# Mutations in a minibinder against a putative restriction endonuclease domain-containing protein

The target was a bacterial putative restriction endonuclease domain-containing protein.

Target sequence: MSKPYEELFGGEICLRPPPGPRHEEICKRLHDRVATSVGNGSVVQLLSPRTRIALSLDTEVAPDLTLVMAANQKPFLVVEIVSPEDHRWDTVTKKSLYEEIKIPRLWMVDPRYNNVEVYHAGQYGLTLKQILAVRDVLSDPLLPDFQYAMSELFKA

Starting binder sequence: QNESDLSKAQRLGEAKFEELQEFAGDDEGLAIMKEYIDAFAEAMEPDSRKVFLKEVKELKEEYEKRRQ

Co-folded model of the target and the binder:
Amino acid sequence: MSKPYEELFGGEICLRPPPGPRHEEICKRLHDRVATSVGNGSVVQLLSPRTRIALSLDTEVAPDLTLVMAANQKPFLVVEIVSPEDHRWDTVTKKSLYEEIKIPRLWMVDPRYNNVEVYHAGQYGLTLKQILAVRDVLSDPLLPDFQYAMSELFKA
Amino acid sequence: QNESDLSKAQRLGEAKFEELQEFAGDDEGLAIMKEYIDAFAEAMEPDSRKVFLKEVKELKEEYEKRRQ
């Protein structure tokens, strides 16, 4: 069972409810596969789930998965796994924050519909590059050792 | 082993150059992405770092020639 966790928005502490069992199952599968692909962490390092990261002086988020650059500890990839308990405004707010600081990669994983939205940063914000369904493979040229069949991520 | 690491460094260089193109006309975005390029390079073993930086430089020079 997961525990509640804290995020900080505009200086205000937001206590987030514990994610449900399916959310945590997906989270664990993704973390295990990413961990294998990053090896010894010489280029990027995988943080524990919901580790708080600072986006600004008064805003800290706790993504379900975070890769940071080994050299400077800046977030390179964040992953948000959608829960039924999530408010739509919270998800939109987080995406806007990631967009402002130009985090290179955002994955939005939705276990209700078994899809993954892949976003890349650009001059006009986070651009939706792909919507992956169960038959697709998640990969990224900046993560050359990572490939993951969505059928494995979303299996029952 | 070293050959595989050098090939990865080249592919990463190509990918980072493509990232830079996404920020055309956005000086703030380019500066931020340069920090990521530097972080990738700093984390690499020296031979891989040379290949990575060379690839980014060569693609950037090729791009600038096409614009002229």
């Amino acid at each position: 069972m997961s525990k509640p966790y804290e995020e900080l928005f505009g200086g205000e502490i937001c206590l987030r409810p514990p994610p449900g069992p399916r959310h945590e199952e997906i989270c664990k599968r993704l973390h295990d596969r990413v961990a294998t692909s990053v090896g010894n962490g010489s280029v990027v390092q995988l943080l524990s789930p919901r580790t708080r990261i600072a986006l600004s002086l008064d805003t800290e988020v706790a993504p379900d998965l975070t890769l940071v650059m080994a050299a400077n500890q800046k977030p390179f990839l964040v992953v948000e796994i959608v829960s039924p308990e999530d408010h739509r405004w919270d998800t939109v707010t987080k995406k806007s924050l990631y967009e402002e600081i130009k985090i290179p990669r955002l994955w939005m994983v939705d276990p209700r519909y078994n899809n993954v939205e892949v976003y890349h940063a650009g001059q006009y914000g986070l651009t939706l590059k792909q919507i992956l369904a169960v038959r697709d493979v998640l990969s990224d040229p900046l993560l050359p050792d990572f490939q993951y069949a969505m059928s494995e991520l979303f299996k029952a | 082993q070293n050959e595989s690491d050098l090939s990865k460094a080249q592919r990463l260089g190509e990918a980072k150059f493509e990232e830079l193109q996404e920020f055309a006309g956005d000086d703030e975005g380019l500066a931020i992405m340069k920090e990521y390029i530097d972080a990738f390079a700093e984390a690499m073993e020296p031979d891989s770092r040379k290949v990575f930086l060379k690839e980014v430089k060569e693609l950037k020079e090729e791009y600038e020639k096409r614009r002229q």

All structures were modeled, so every binding effect described is a prediction, not a measurement.

## E19->R and F23->W

In the starting binder, the initial reference, E19 formed a salt bridge with target R105, and F23 lay against target K102 and A121 to Q123. Mutating both gave far lower predicted affinity. No reliable pose emerged. Arginine may have repelled R105, and tryptophan may have crowded its site.

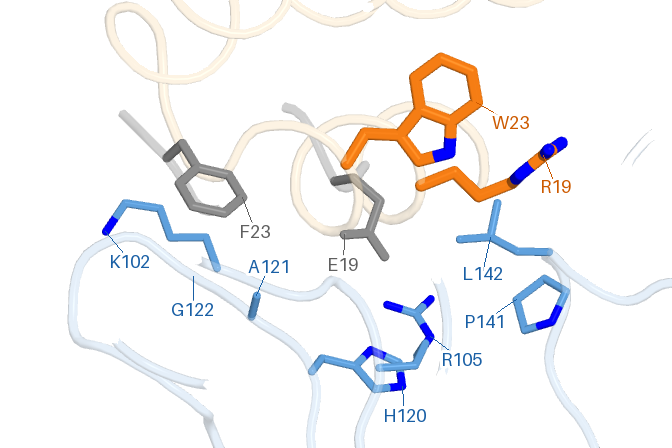
E19->R and F23->W, laid onto the earlier pose near target R105 and K102, with old side chains gray, new ones orange and target residues blue. Only one of the repeated predictions is pictured each time, with dashes for its possible hydrogen bonds; only those that persist from model to model count as bonds in the text.

## A24->P and A43->M

Binder A24, in a loop, made a backbone hydrogen bond to target Q123, while A43, in helix 2, touched target V43. Predicted affinity decreased sharply, and the model found no dependable binding mode. Proline restricts the backbone and lacks an amide hydrogen, which may have disrupted the loop, although methionine could also have contributed.

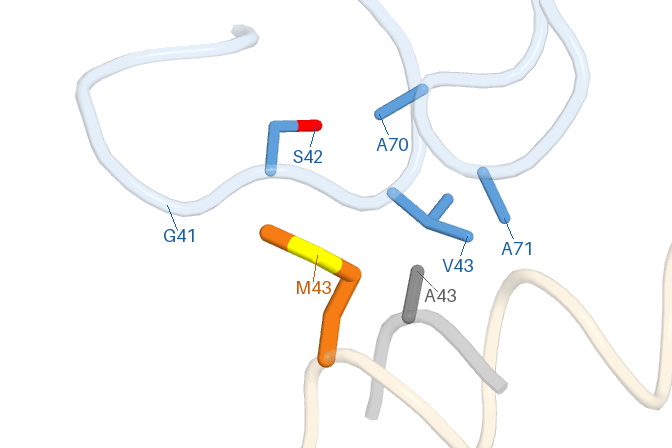
A43->M near target V43, A70 and A71.

## K16->A and E35->D

K16, in binder helix 1, rested on target L142, and E35, in helix 2, packed against and formed a salt bridge with target K74. Predicted affinity was far higher, and this design became the reference. A16 only grazed L142, while D35 kept the salt bridge. Removing a charge beside leucine or shortening the acidic side chain may have helped, but neither mutation was tested alone.

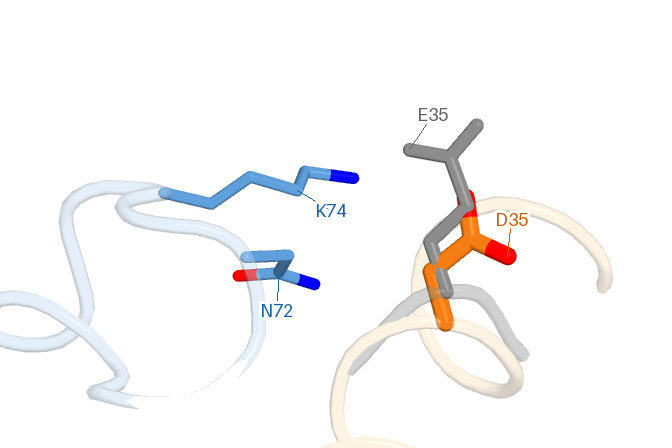
E35->D beside target N72 and K74.

## E22->D and F40->L

Binder E22 had a salt bridge to target K129 and a backbone hydrogen bond to Q123. F40 covered target V43, M69 and F76. The pair of mutations decreased predicted affinity. D22 kept only the backbone bond, and L40 reached only V43, suggesting that both replacements were too short.

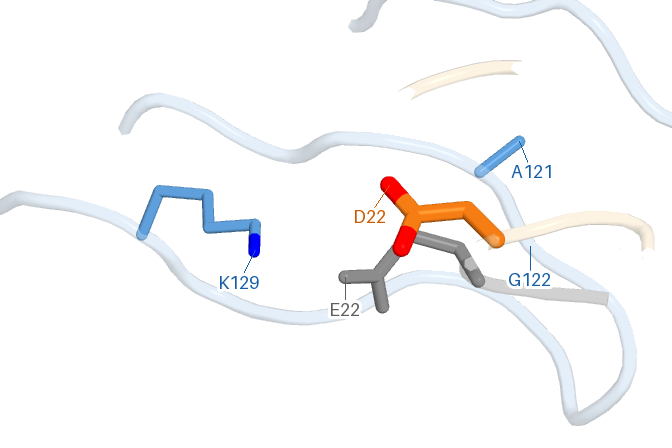
E22->D near target A121, G122 and K129.

## L12->F and D35->E

L12, in binder helix 1, sat against target L142 and P144, and D35 paired with target K74. This design had lower predicted affinity. Both replacements kept those partners, but binder K8 lost its salt bridge to target D145, and binder A15 left L142. The aromatic ring may have displaced helix 1, although the return to glutamate could also have mattered.

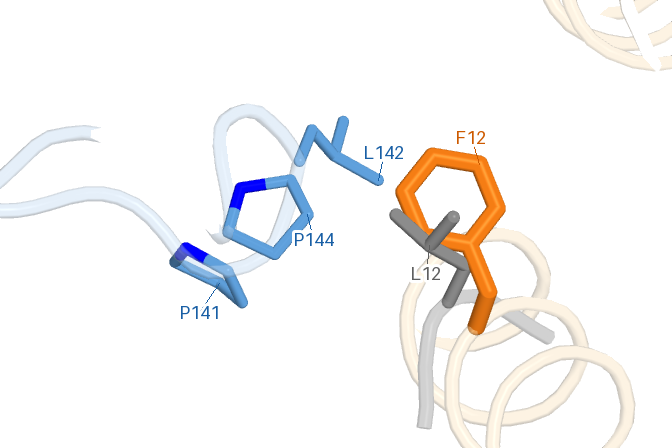
L12->F beside target P141, L142 and P144.

## F40->A and A43->Q

Binder F40 spanned the hydrophobic patch of target V43, M69 and F76, with binder A43 also on V43. A large decrease in predicted affinity followed. Both new residues barely reached the target, and binder Y36 lost its hydrogen bond to the target P75 backbone. Removing the phenyl ring probably left the patch poorly covered.

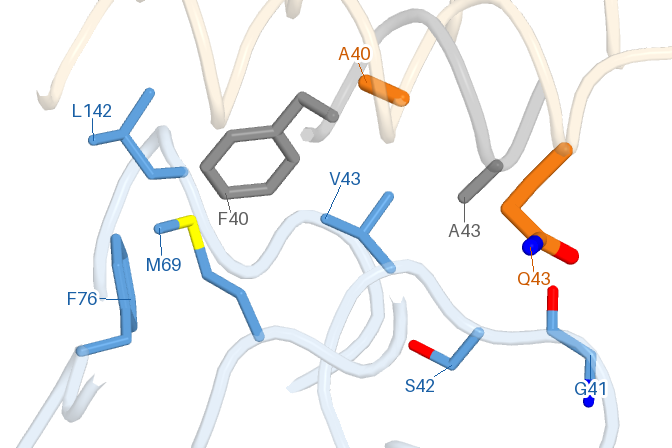
F40->A and A43->Q near target V43, M69 and F76.

## L12->K and A43->R

Binder L12 contacted target L142 and P144, and binder A43 contacted target V43. Predicted affinity was essentially unchanged, so the reference was retained. K12 kept both partners, plausibly through its aliphatic stem. R43 extended to target S42, A70 and A71 and hydrogen-bonded to the A70 backbone, yet these additions brought no net gain.

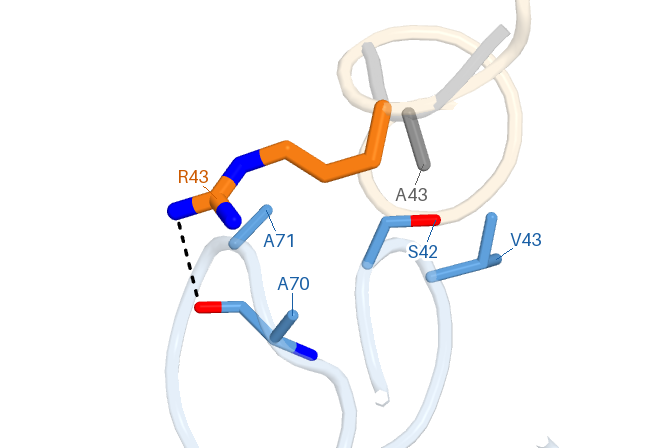
A43->R beside target S42, V43, A70 and A71.

## L12->P and A15->E

These helix 1 residues shared target L142, with L12 also touching target P144 and A15 touching target P141. With both replaced, predicted affinity was much lower. P12 made no lasting contact, E15 retained only P141, and the salt bridge from binder K8 to target D145 disappeared. Proline likely distorted the helix, while glutamate put a charge against a nonpolar surface.

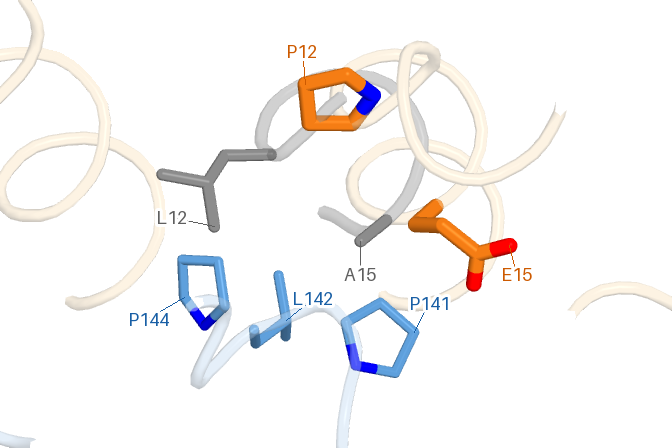
L12->P and A15->E near target P141, L142 and P144.

## D26->E and E42->H

D26, in the binder loop, formed a salt bridge with target K102 and touched Q123. Binder E42 leaned on target A71. Predicted affinity decreased. E26 preserved both interactions, whereas H42 had no stable partner. These contacts alone did not establish the cause.

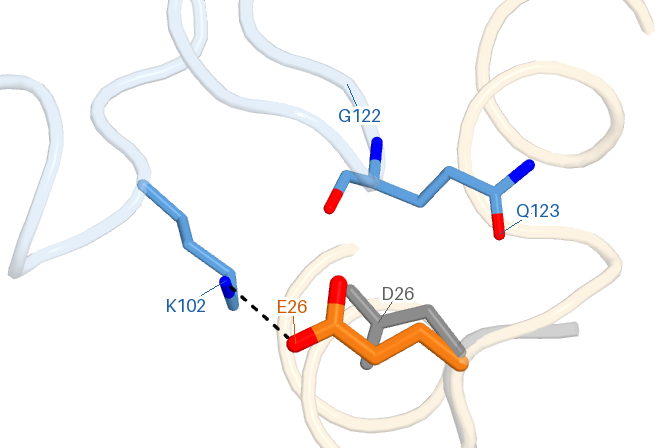
D26->E beside target K102, G122 and Q123.

## L12->W and A16->Y

Binder L12 packed against target L142 and P144, while A16 only brushed L142. The two aromatic replacements gave much lower predicted affinity. W12 kept its partners and added a hydrogen bond to the L142 backbone, and Y16 settled against L142. The contacts did not explain the decrease, though two bulky rings may have been hard to accommodate.

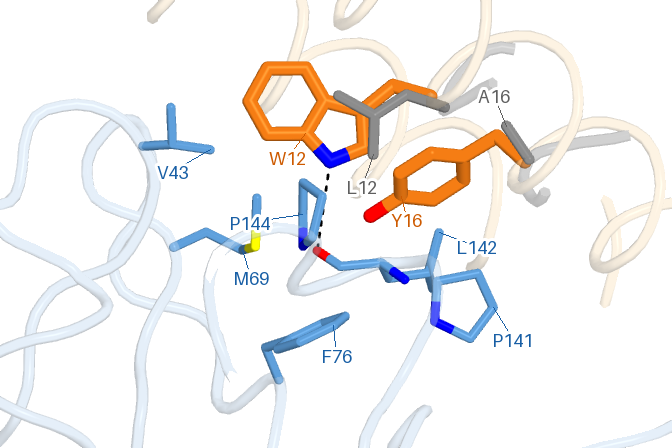
L12->W and A16->Y near target P141, L142 and P144.

## Y36->H and A39->L

Y36, in binder helix 2, contacted target M69, K74, P75, F76 and P104 and hydrogen-bonded to the P75 backbone. Binder A39 touched M69. Predicted affinity decreased greatly. H36 retained only M69 and P104, L39 added target A71, and binder D35 lost its salt bridge to K74. Histidine probably could not replace the reach of tyrosine's ring and hydroxyl, although leucine may also have shifted the helix.

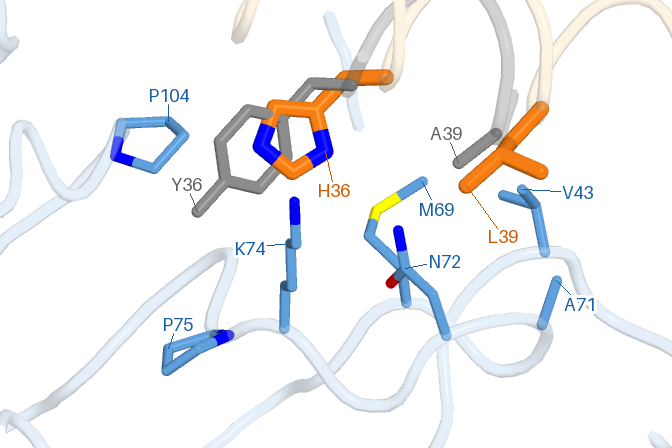
Y36->H and A39->L near target M69, K74, P75 and P104.

## E19->M and F23->S

Binder E19 paired with target R105 and touched L142, while F23 lay along target A121 to Q123. Predicted affinity increased, making this design the reference. Both new residues touched the target only lightly, M19 at P104 and L142 and S23 at A121 to Q123. Binder E22 gained packing and a hydrogen bond with target H120, and binder E28 reached target K102. Methionine may have suited its nonpolar neighbors better than glutamate did.

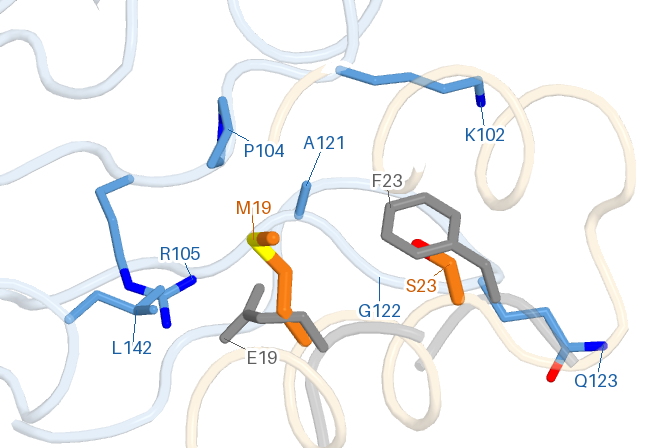
E19->M and F23->S near target P104, R105, A121 and L142.

## S4->E and S23->F

S4, near the binder's N terminus, had no persistent target contact, and S23 skimmed target A121 to Q123. There was no appreciable change in predicted affinity, and the reference stood. E4 remained off the interface. F23 packed against target K102 and A121 to Q123, but binder E22 lost target H120 and binder D26 lost its K102 salt bridge, possibly offsetting the gain.

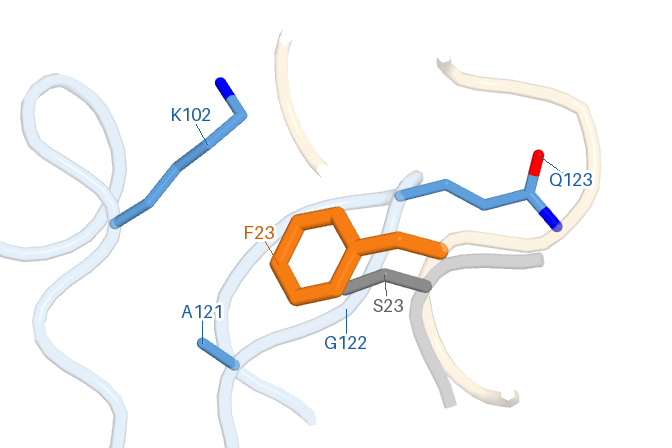
S23->F beside target K102 and A121 to Q123.

## S23->F and K60->T

The mutation at the lightly engaged S23 was here paired with one at K60, in binder helix 3, which had no regular target contact. Predicted affinity again held steady, and neither mutation was kept. T60 found no partner, and F23 made the same exchange of contacts. Both designs suggested that the earlier increase owed more to M19 than to S23.

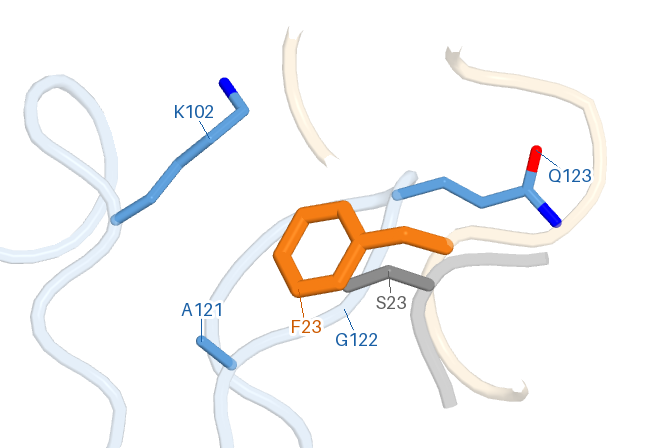
S23->F near target K102, A121, G122 and Q123.

## G25->E and A43->I

G25, in the binder loop, barely met target Q123, and binder A43 rested on target V43. Predicted affinity came out lower. E25 gained packing and a backbone hydrogen bond with Q123, and I43 added target A70 and A71. The contacts offered no explanation, but losing glycine's flexibility or placing a beta-branched residue in a helix may have carried a cost.

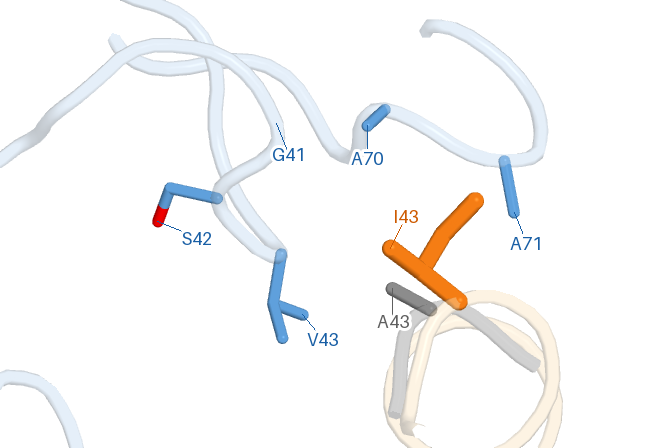
A43->I beside target V43, A70 and A71.

## R11->H and A43->L

R11, in binder helix 1, grazed target P144, and binder A43 touched target V43. The design showed far lower predicted affinity. H11 brushed target P141 instead, and L43 kept V43. Farther away, binder E22 and D26 lost target Q123, and D26 lost its salt bridge to target K102. The pose apparently shifted, though size at position 43 was an insufficient explanation, since arginine had been tolerated.

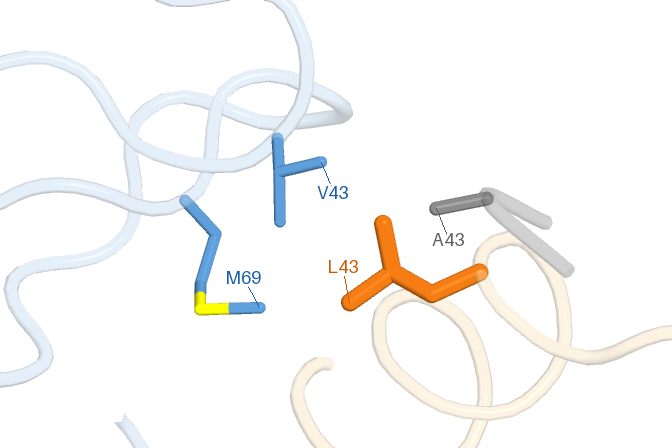
R11->H aside, A43->L is shown near target V43 and M69, with the old binder laid onto the new pose.

## N2->S and E42->A

N2, at the binder's N terminus, made no steady contact, and E42 packed against target A71. Predicted affinity stayed about the same, and the reference was kept. S2 had no partner, and A42 barely reached A71. That contact therefore seemed dispensable, so its loss probably did not explain the decrease with D26->E and E42->H.

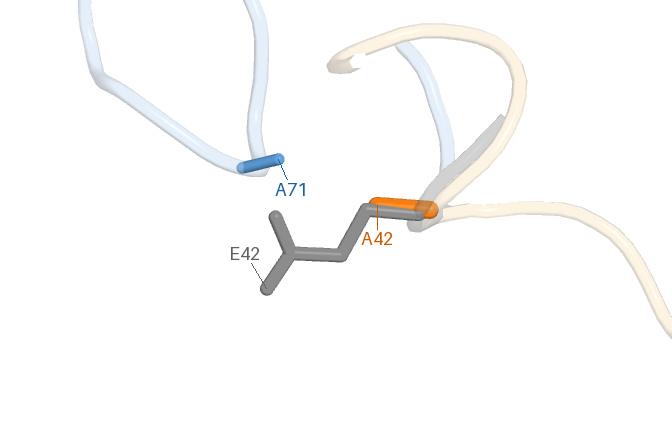
E42->A beside target A71.

## Final design and target preferences

The best design carried K16->A, E19->M, F23->S and E35->D, and its predicted affinity was far higher than that of the starting binder.

Final binder sequence: QNESDLSKAQRLGEAAFEMLQESAGDDEGLAIMKDYIDAFAEAMEPDSRKVFLKEVKELKEEYEKRRQ

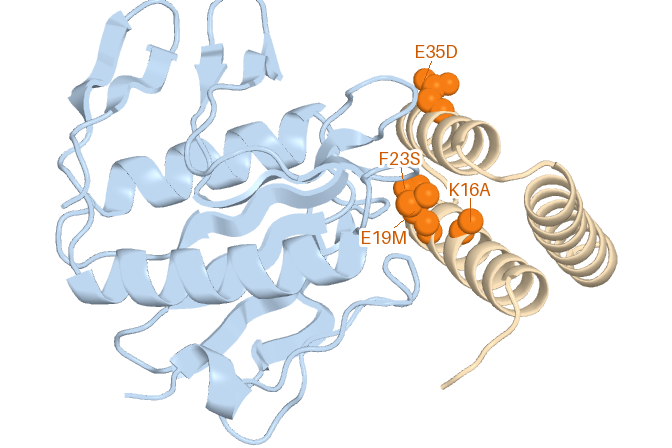
The final complex, with the target pale blue, the binder pale orange and side chains that differ from the start as orange spheres.

Mutations came in pairs, so preferences at single positions remain inferences. The predictions favored aromatic Y36 and F40 on the binder, covering the target surface around V43, M69, F76 and P104, with the tyrosine hydrogen-bonded to the P75 backbone. Against target P141, L142 and P144, they favored a nonaromatic chain such as leucine at binder position 12, alanines at 15 and 16, and methionine at 19.

Charge pairs surrounded this core: binder K8 with target D145, E22 with target R105 and K129, D26 with target K102, and D35 with target K74. Binder position 23 accepted serine or phenylalanine, position 42 tolerated alanine, and no design replacing A43 had higher predicted affinity.

The predictions argued against smaller residues at binder positions 36 and 40, aromatic rings at 12 and 16, proline at 12 or 24, and arginine at 19 facing target R105. Added contacts alone did not ensure higher predicted affinity.